The target was a LysM domain-containing protein from Lactobacillaceae, possibly just one domain of it. Its sequence was: MAKKNVKTEELKIAGQTKVNGRTADFATYKVLEGETLYSIWIKFRDKSTVGAIKTANSLQGNDLTGVKTLKIPLVI

The binder was an antibody Fv, with its heavy chain (HC) and light chain (LC) each numbered sequentially. It started as: VH: QVQLQQSGPGLVKPSGTLSLTCAVSGAPISNYQYFSWVRQSPGRGLEWIGGILVGYFTEYSPSLKSRVTMSVDQPKNQFSLHLTSVTAADTAVYYCARDDDTSSYWGQGTLVTVSS VL: DIQLTQSPSSLSVSVGDRVTITCRASQAIYDQLAWYQQKPGKAPKLLLYAADTLQSGVPSRFSGSGSGTDFTLTISSLQPEDFATYYCQHRGKQIFFGGGTKVEIK

Computed backbone of the complex, before any changes:
Amino acid sequence: MAKKNVKTEELKIAGQTKVNGRTADFATYKVLEGETLYSIWIKFRDKSTVGAIKTANSLQGNDLTGVKTLKIPLVI
Amino acid sequence: QVQLQQSGPGLVKPSGTLSLTCAVSGAPISNYQYFSWVRQSPGRGLEWIGGILVGYFTEYSPSLKSRVTMSVDQPKNQFSLHLTSVTAADTAVYYCARDDDTSSYWGQGTLVTVSS
Amino acid sequence: DIQLTQSPSSLSVSVGDRVTITCRASQAIYDQLAWYQQKPGKAPKLLLYAADTLQSGVPSRFSGSGSGTDFTLTISSLQPEDFATYYCQHRGKQIFFGGGTKVEIK
Repeated sequence: MAKKNVKTEELKIAGQTKVNGRTADFATYKVLEGETLYSIWIKFRDKSTVGAIKTANSLQGNDLTGVKTLKIPLVI
Repeated sequence: QVQLQQSGPGLVKPSGTLSLTCAVSGAPISNYQYFSWVRQSPGRGLEWIGGILVGYFTEYSPSLKSRVTMSVDQPKNQFSLHLTSVTAADTAVYYCARDDDTSSYWGQGTLVTVSS
Repeated sequence: DIQLTQSPSSLSVSVGDRVTITCRASQAIYDQLAWYQQKPGKAPKLLLYAADTLQSGVPSRFSGSGSGTDFTLTISSLQPEDFATYYCQHRGKQIFFGGGTKVEIK
């Protein structure tokens, strides 16, 4: 039997934000120690994109140093 | 720096199990790193087999899901692939990889031939 | 299911040429597309992710564009070391490589 885990956590909508001129619901996600933008995107890639996460959080690069929470815009 | 070194048999009998190991050097395997296996048949493109977000989840290609198992052994700093009930269609070069948003580390590739 | 169609399947080019490779998704995939380069006998190497973001260390002659269904990898002035096969990859609810585009030096 192939080993399986739950791929994504359920996200609770916290509000709305704009992504590329469009309104999207977002969830607030607490960044865990050791997580990166890539790993967080992997958790939620069926609901959001790297570009949308960066836009909603005004991130210029992928560095999350000092970031405690992220808006995860639900654009998918 | 970080290097991924593959090992495992290059020849597997039909109906047997393909088993490969990817040893990581230069840094420990840690939670939230993403490791994957990808294979490439001679003359065709790349096929994603599955991946592990360490400490969180494992995901498999739907077409291989019933035959594939992947695991991480953090004490040994190793990432492994097992594919059961192999046929000639599983003959390919197998790669392990660790990806993130700024780097991509790949093993050297292992040609696995399924033959009597 | 989502299908990725790369075109062309191969092309012959000269050093200095502008090279354009396309990848078309059968349905919208937002920006969830990556590009890889694979040289003969070597493992693939990530070039771009999120459609247009260059991986660290990738030369600026490589660029990507597109969103939704139509994506393009461009090499502005082909160098001898750019002879390779290029693959697009969707990385979203499905994880899928395109069939590849072989770039040969004329």

The site centred on a target helix bearing Y38, W41, I42 and K43, followed by a loop from R45 to T49 and a helix beginning at V50. The loop residues L32 to E35 and N62 lay alongside. Binder residues are always prefixed HC or LC, and unprefixed residues are the target's. All structures and outcomes were computed by modelling, and none was measured in an assay.

## Mutant 1: LC Y30->I

In CDR-L1 of the starting design, LC Y30 rested against T49 and I76. Replacing it with isoleucine was expected to reduce affinity. The new side chain kept T49 but not I76. That loss need not have been the cause, since a side chain branched so near the backbone may also constrain its loop.

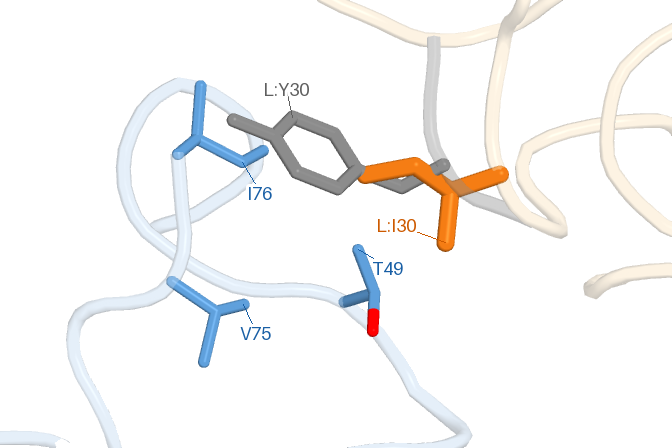
LC Y30->I near T49, V75 and I76, with the old side chain gray, the new one orange and target residues blue. Throughout, dashed lines are the polar contacts of just the one model drawn; the text goes by what most predictions agree on, which may be fewer bonds.

## Mutant 2: HC Y32->H/HC T58->I

HC Y32 in CDR-H1 lay against L32 and E35, while HC T58 in CDR-H2 had no lasting target contact. Predicted affinity was essentially unchanged, and the starting design was kept. Histidine retained E35, isoleucine grazed K4, and HC Y34 lost Y38. A smaller flat ring seemed tolerable at HC 32, at least in this pairing.

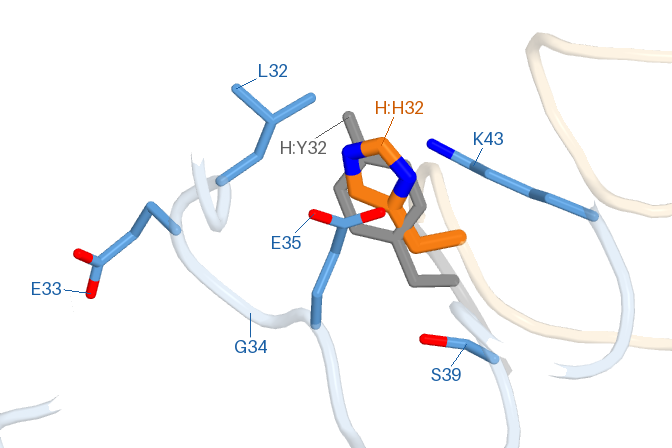
HC Y32->H beside L32, G34 and E35.

## Mutant 3: HC D99->E/LC Q32->N

HC D99 in CDR-H3 packed against Y38. LC Q32 in CDR-L1 touched T49 and hydrogen-bonded to the R45 backbone. The pair was expected to enhance affinity, and both replacements were carried forward.

Asparagine kept the glutamine's contacts, packed against W41, and added hydrogen bonds to W41 and the S48 backbone. Glutamate only brushed Y38, which now met HC D100 and no longer HC Y34. LC D31 also gained a hydrogen bond to T49. The shorter amide plausibly fitted the polar groups around W41 better, although neither replacement was tested alone.

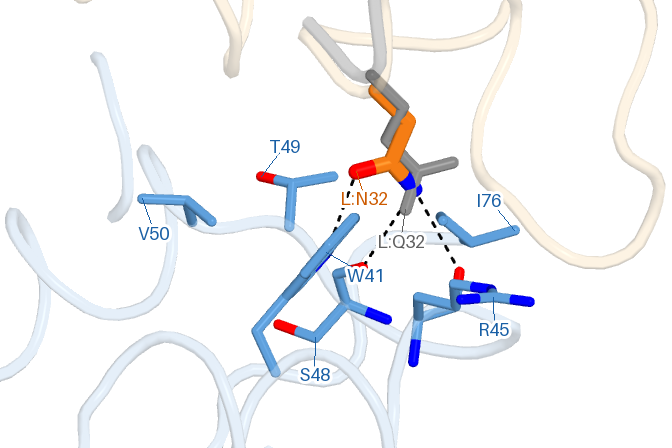
LC Q32->N among W41, R45, S48 and T49.

## Mutant 4: HC L53->P/LC K93->E

In the best design so far, HC L53 in CDR-H2 covered S39, I42 and K43, and LC K93 in CDR-L3 leaned on D46. A large reduction in affinity was expected. The complex could not be modelled reliably, so any explanation is tentative: proline may have distorted its loop, or glutamate may have been repelled by D46.

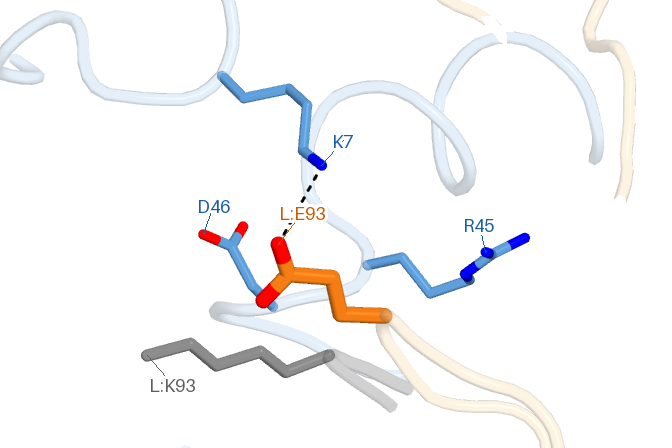
LC K93->E near K7, R45 and D46.

## Mutant 5: HC Y32->K

The ring of HC Y32 now sat against G34 and E35. Lysine was expected to reduce affinity. It touched E35 and hydrogen-bonded to the E33 backbone, but lost G34 and formed no salt bridge. Despite its acidic residues, this loop appeared to prefer a flat ring to a flexible cation.

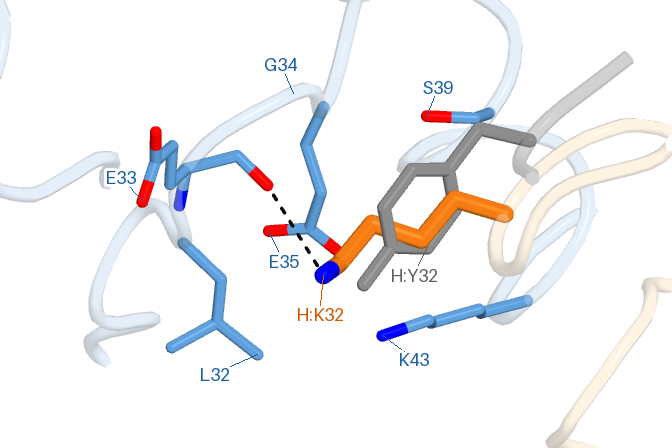
HC Y32->K beside E33, G34 and E35.

## Mutant 6: HC Y32->F/LC G92->D

HC Y32 contacted G34 and E35, and the backbone of LC G92 in CDR-L3 hydrogen-bonded to R45. Together, the replacements were expected to reduce affinity sharply. Phenylalanine packed against L32 and E35, and the backbone bond survived, but LC I95 lost R45. These modest shifts did not explain so large a change. Aspartate might have strained a turn suited to glycine, or the tyrosine hydroxyl might have mattered.

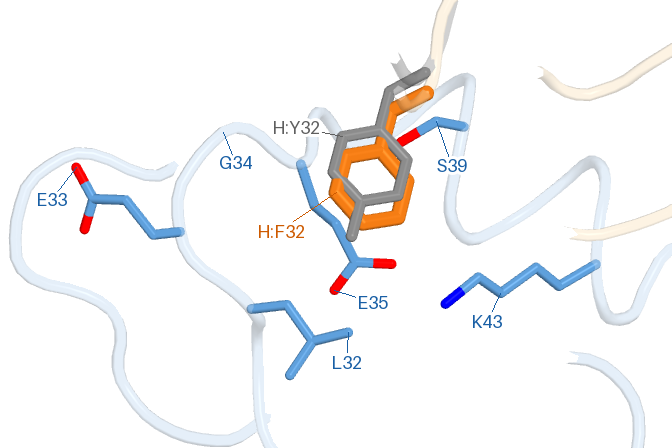
HC Y32->F beside L32, G34 and E35.

## Mutant 7: HC L53->V/LC Y30->Q

HC L53 spanned S39, I42 and K43, while LC Y30 lay on T49 and V75. This mutant was expected to have much lower affinity. Valine scarcely reached I42 and K43, and glutamine kept only T49. LC N32 lost its hydrogen bonds to W41 and the R45 backbone, and HC D100 left Y38. Valine was perhaps too short for the helix face, though glutamine could equally have disturbed CDR-L1.

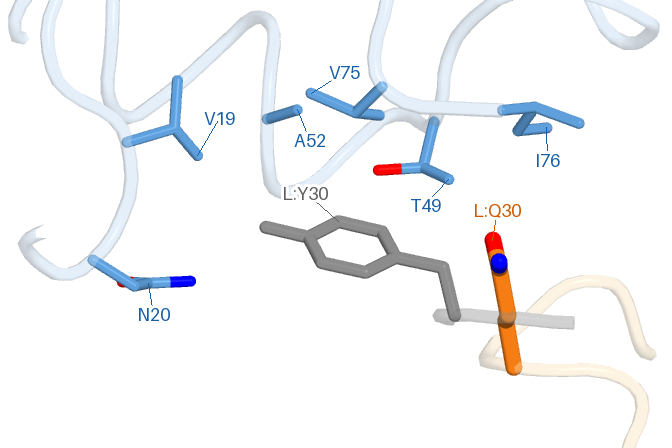
LC Y30->Q near T49 and V75.

## Mutant 8: HC Y32->R/HC E99->D

HC Y32 rested on G34 and E35, and HC E99, here returned to its original aspartate, just touched Y38. Expected affinity fell steeply. Arginine, like lysine, met E35 and the E33 backbone. Aspartate regained Y38, but HC D100 lost it, and HC D101 exchanged its hydrogen bond to N62 for one to the Y38 backbone. The rearrangement of CDR-H3 may have added to the cost of losing the ring.

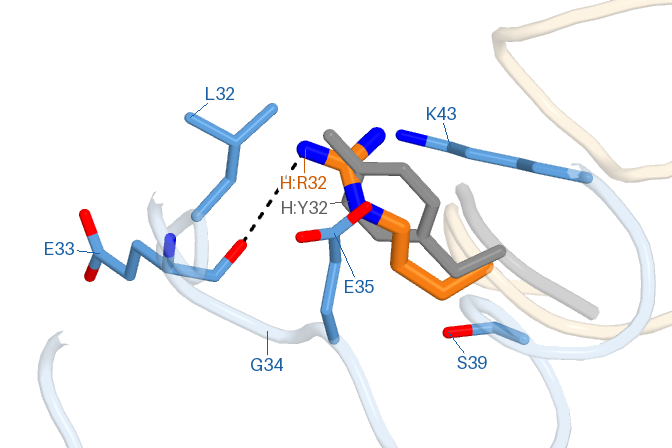
HC Y32->R beside E33, G34 and E35.

## Mutant 9: HC Y32->G/LC K93->W

These replacements removed the ring lying on G34 and E35 and the lysine touching D46. They were expected to reduce affinity greatly. Glycine made only faint contact with S39, while tryptophan reached D46 and I76. LC N32 came away from W41, and LC D31 lost its bond to T49. Added bulk at one edge apparently did not offset the losses elsewhere, and may have contributed to them.

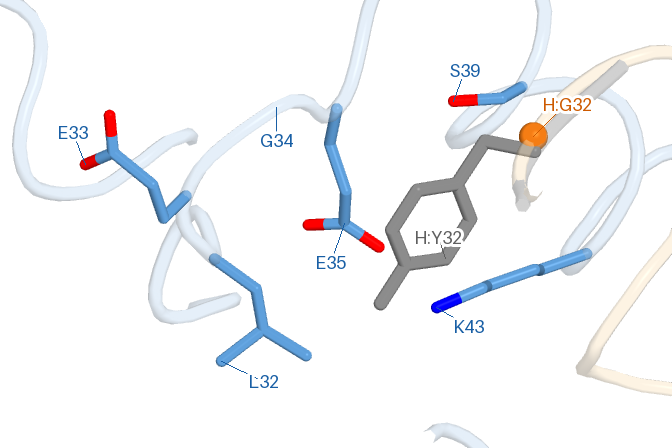
HC Y32->G near G34, E35 and S39.

## Mutant 10: HC E99->L/LC Y30->F

HC E99 skimmed Y38, and LC Y30 packed against T49 and V75. The prediction was for reduced affinity. Leucine also only skimmed Y38, whereas phenylalanine spread over V19, T49, A52 and V75. The binder shifted, separating HC L53 from K43 and breaking the hydrogen bonds from LC D31 to G51 and from LC N32 to W41. Wider hydrophobic contact at the rim seemed to come at the expense of the centre.

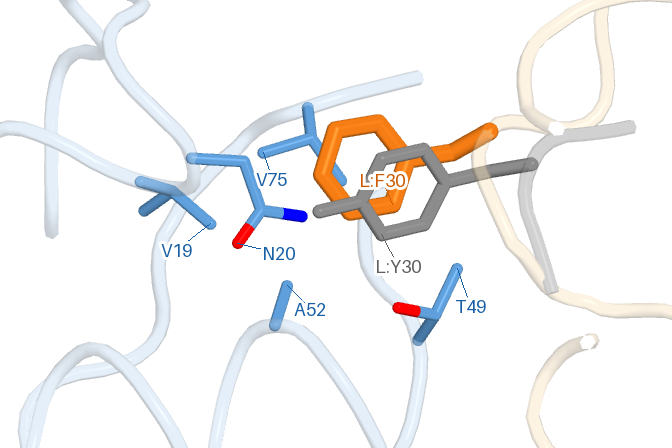
LC Y30->F among V19, T49, A52 and V75.

## Mutant 11: HC Y32->D/LC D31->S

HC Y32 covered G34 and E35, while LC D31 hydrogen-bonded to T49 and the G51 backbone. A severe drop in affinity was expected. The new aspartate formed a salt bridge with K43 but sat close to the like-charged E35. Serine made neither hydrogen bond, and LC Y30 and LC I95 lost T49 and R45, respectively. Both charge repulsion and lost polar contacts were plausible causes.

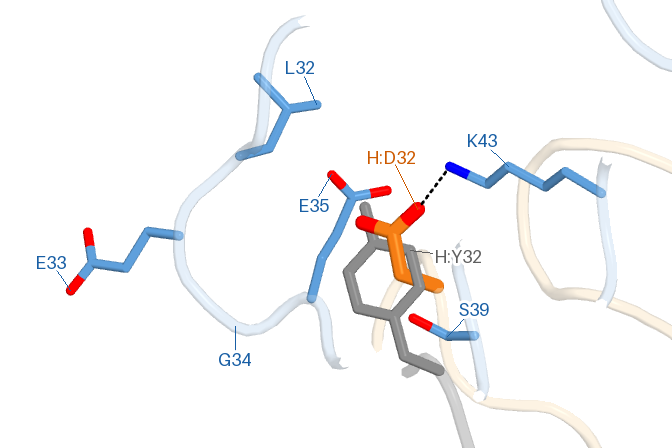
HC Y32->D near E35 and K43.

## Mutant 12: HC Y32->T/HC D101->I

HC Y32 lay on G34 and E35. HC D101 in CDR-H3 packed against Y38 and N62 and hydrogen-bonded to the latter. The mutant was expected to lose much of its affinity, although no dependable binding mode emerged. Threonine lacks a ring and isoleucine cannot hydrogen-bond through its side chain, so either might have been responsible.

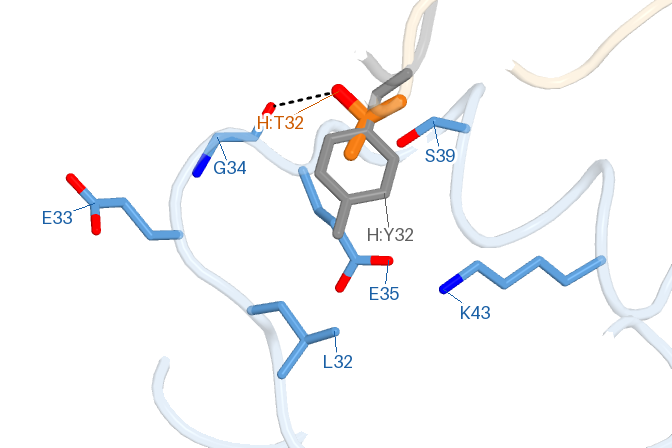
HC Y32->T near G34 and E35.

## Mutant 13: LC Y30->F/LC D31->E

LC Y30 touched T49 and V75, and its neighbour LC D31 bonded to T49 and the G51 backbone. Changing both was expected to reduce affinity markedly. Phenylalanine kept only V75, and glutamate merely grazed N20. Contacts also disappeared between LC N32 and W41, LC Y49 and N62, and LC A50 and V50. The longer acid may have been unable to sit where aspartate did, loosening the light chain, though phenylalanine could have shared the blame.

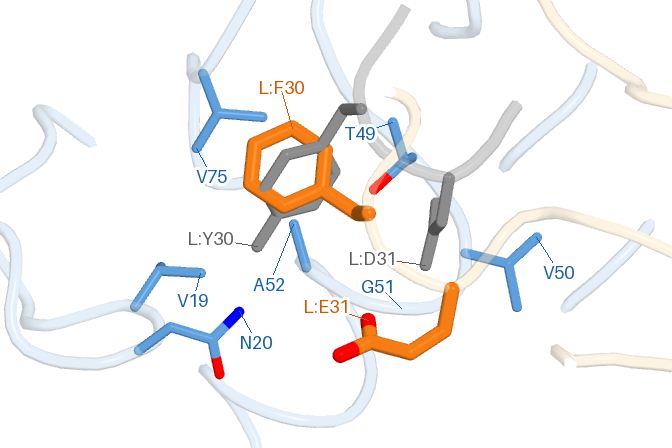
LC Y30->F/LC D31->E near N20, T49, G51 and V75.

## Mutant 14: LC Y30->G

This replacement removed the side chain that packed against T49 and V75. It was expected to enhance affinity, and the mutant became the best design so far. Glycine hardly touched T49, but LC D31 traded its bond to T49 for one to the V50 backbone, and HC Y56 gained L32. Backbone amides at the start of a helix make good partners for a carboxylate. Glycine may have given CDR-L1 the room or flexibility to reach them, which isoleucine, glutamine and phenylalanine would not offer.

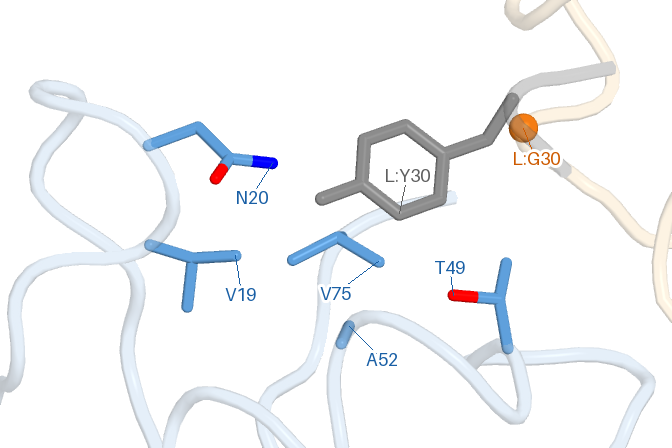
LC Y30->G near T49 and V75.

## Mutant 15: HC D101->E/LC R91->K

HC D101 packed against Y38 and hydrogen-bonded to N62. LC R91 in CDR-L3 lay on W41 and hydrogen-bonded to Y38. Although both charges were preserved, the pair was expected to reduce affinity. Each new residue kept the packing but lost the hydrogen bond, and LC D31 lost its bond to the V50 backbone. Side-chain shape therefore seemed to matter beyond charge.

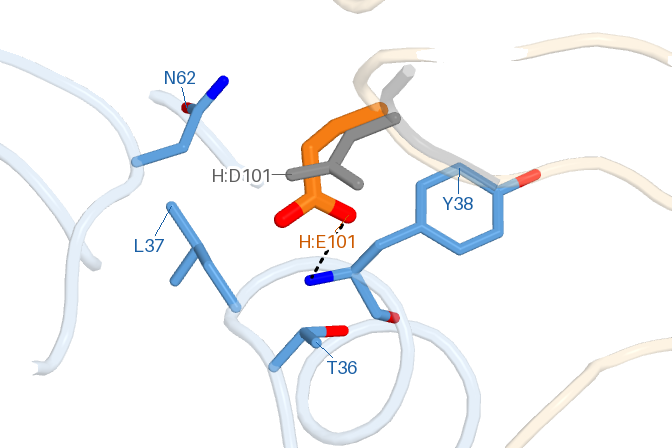
HC D101->E near Y38 and N62.

## Mutant 16: HC E99->T/HC D101->E

HC E99 lightly touched Y38, while HC D101 contacted both Y38 and N62. Affinity was expected to fall substantially. Threonine still brushed Y38, and glutamate kept Y38 but not N62. Farther away, HC Y34 lost its hydrogen bond to R45, HC Y56 left L32, and HC F57 left K43. The altered CDR-H3 may have changed how the heavy chain sat on the target.

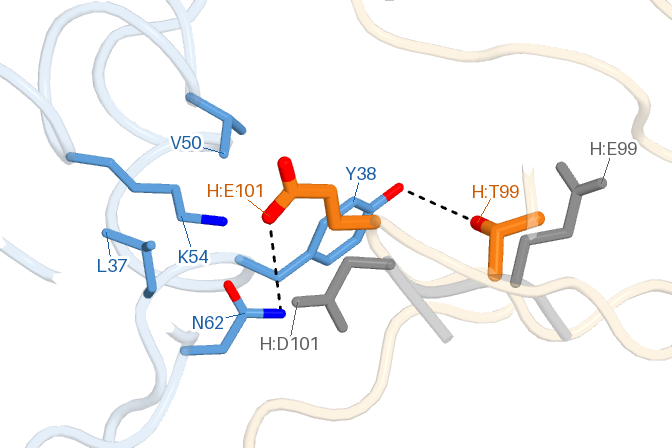
HC E99->T/HC D101->E near Y38, V50 and N62, with the old binder laid onto the new pose.

## Mutant 17: HC D101->E

Here the aspartate contacting Y38 and N62 was replaced alone. Affinity was expected to stay about the same, and the replacement was not kept. Glutamate packed against both residues without the hydrogen bond, and HC F57 lost V6. That bond thus seemed dispensable, which pointed to LC R91->K and HC E99->T, alone or in combination with this glutamate, as the cause of the two preceding outcomes.

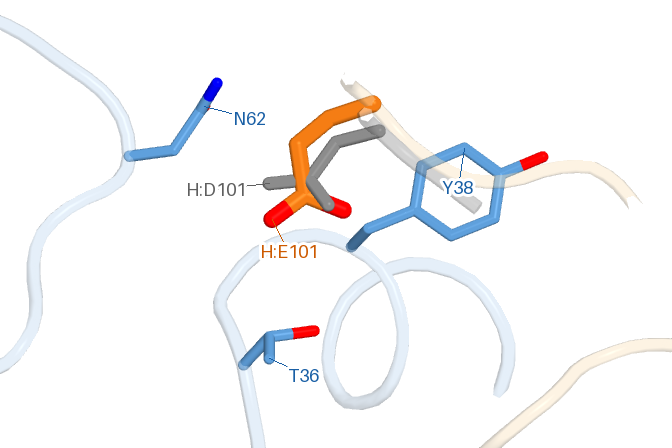
HC D101->E beside T36, Y38 and N62.

## What the target wants from a binder

The best design was mutant 14, carrying HC D99->E/LC Y30->G/LC Q32->N. Its interface was modelled with confidence, and it was expected to have higher affinity than the starting design. Its sequence was: VH: QVQLQQSGPGLVKPSGTLSLTCAVSGAPISNYQYFSWVRQSPGRGLEWIGGILVGYFTEYSPSLKSRVTMSVDQPKNQFSLHLTSVTAADTAVYYCAREDDTSSYWGQGTLVTVSS VL: DIQLTQSPSSLSVSVGDRVTITCRASQAIGDNLAWYQQKPGKAPKLLLYAADTLQSGVPSRFSGSGSGTDFTLTISSLQPEDFATYYCQHRGKQIFFGGGTKVEIK

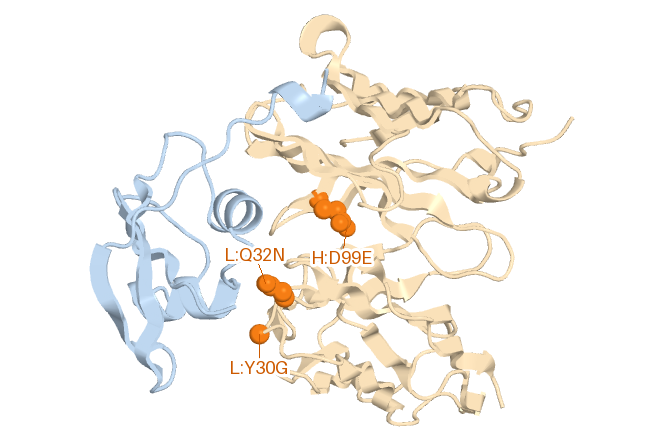
The final complex, with the target pale blue, the binder pale orange and side chains that differ from the start as orange spheres.

The predictions favored a compact, polar CDR-L1: glycine at LC 30, aspartate at LC 31 against the V50 and G51 backbone, and asparagine at LC 32 engaging W41 and the following loop. Around Y38, they favored arginine at LC 91, glutamate at HC 99 and either acid at HC 101. HC 32 suited a flat ring, preferably tyrosine, and HC 53 a leucine across the helix. HC Y34, HC Y56 and HC F57 added aromatic packing, and HC E59 formed a salt bridge with R45, though these positions were never varied.

The predictions argued against bulk at LC 30, charged or small residues at HC 32, and changes to LC G92 or LC K93. Much of this evidence came from paired replacements, so single preferences remained provisional. Overall, the predictions favored preserving the hydrogen bonds around W41 and the V50 helix over adding contact at the rim.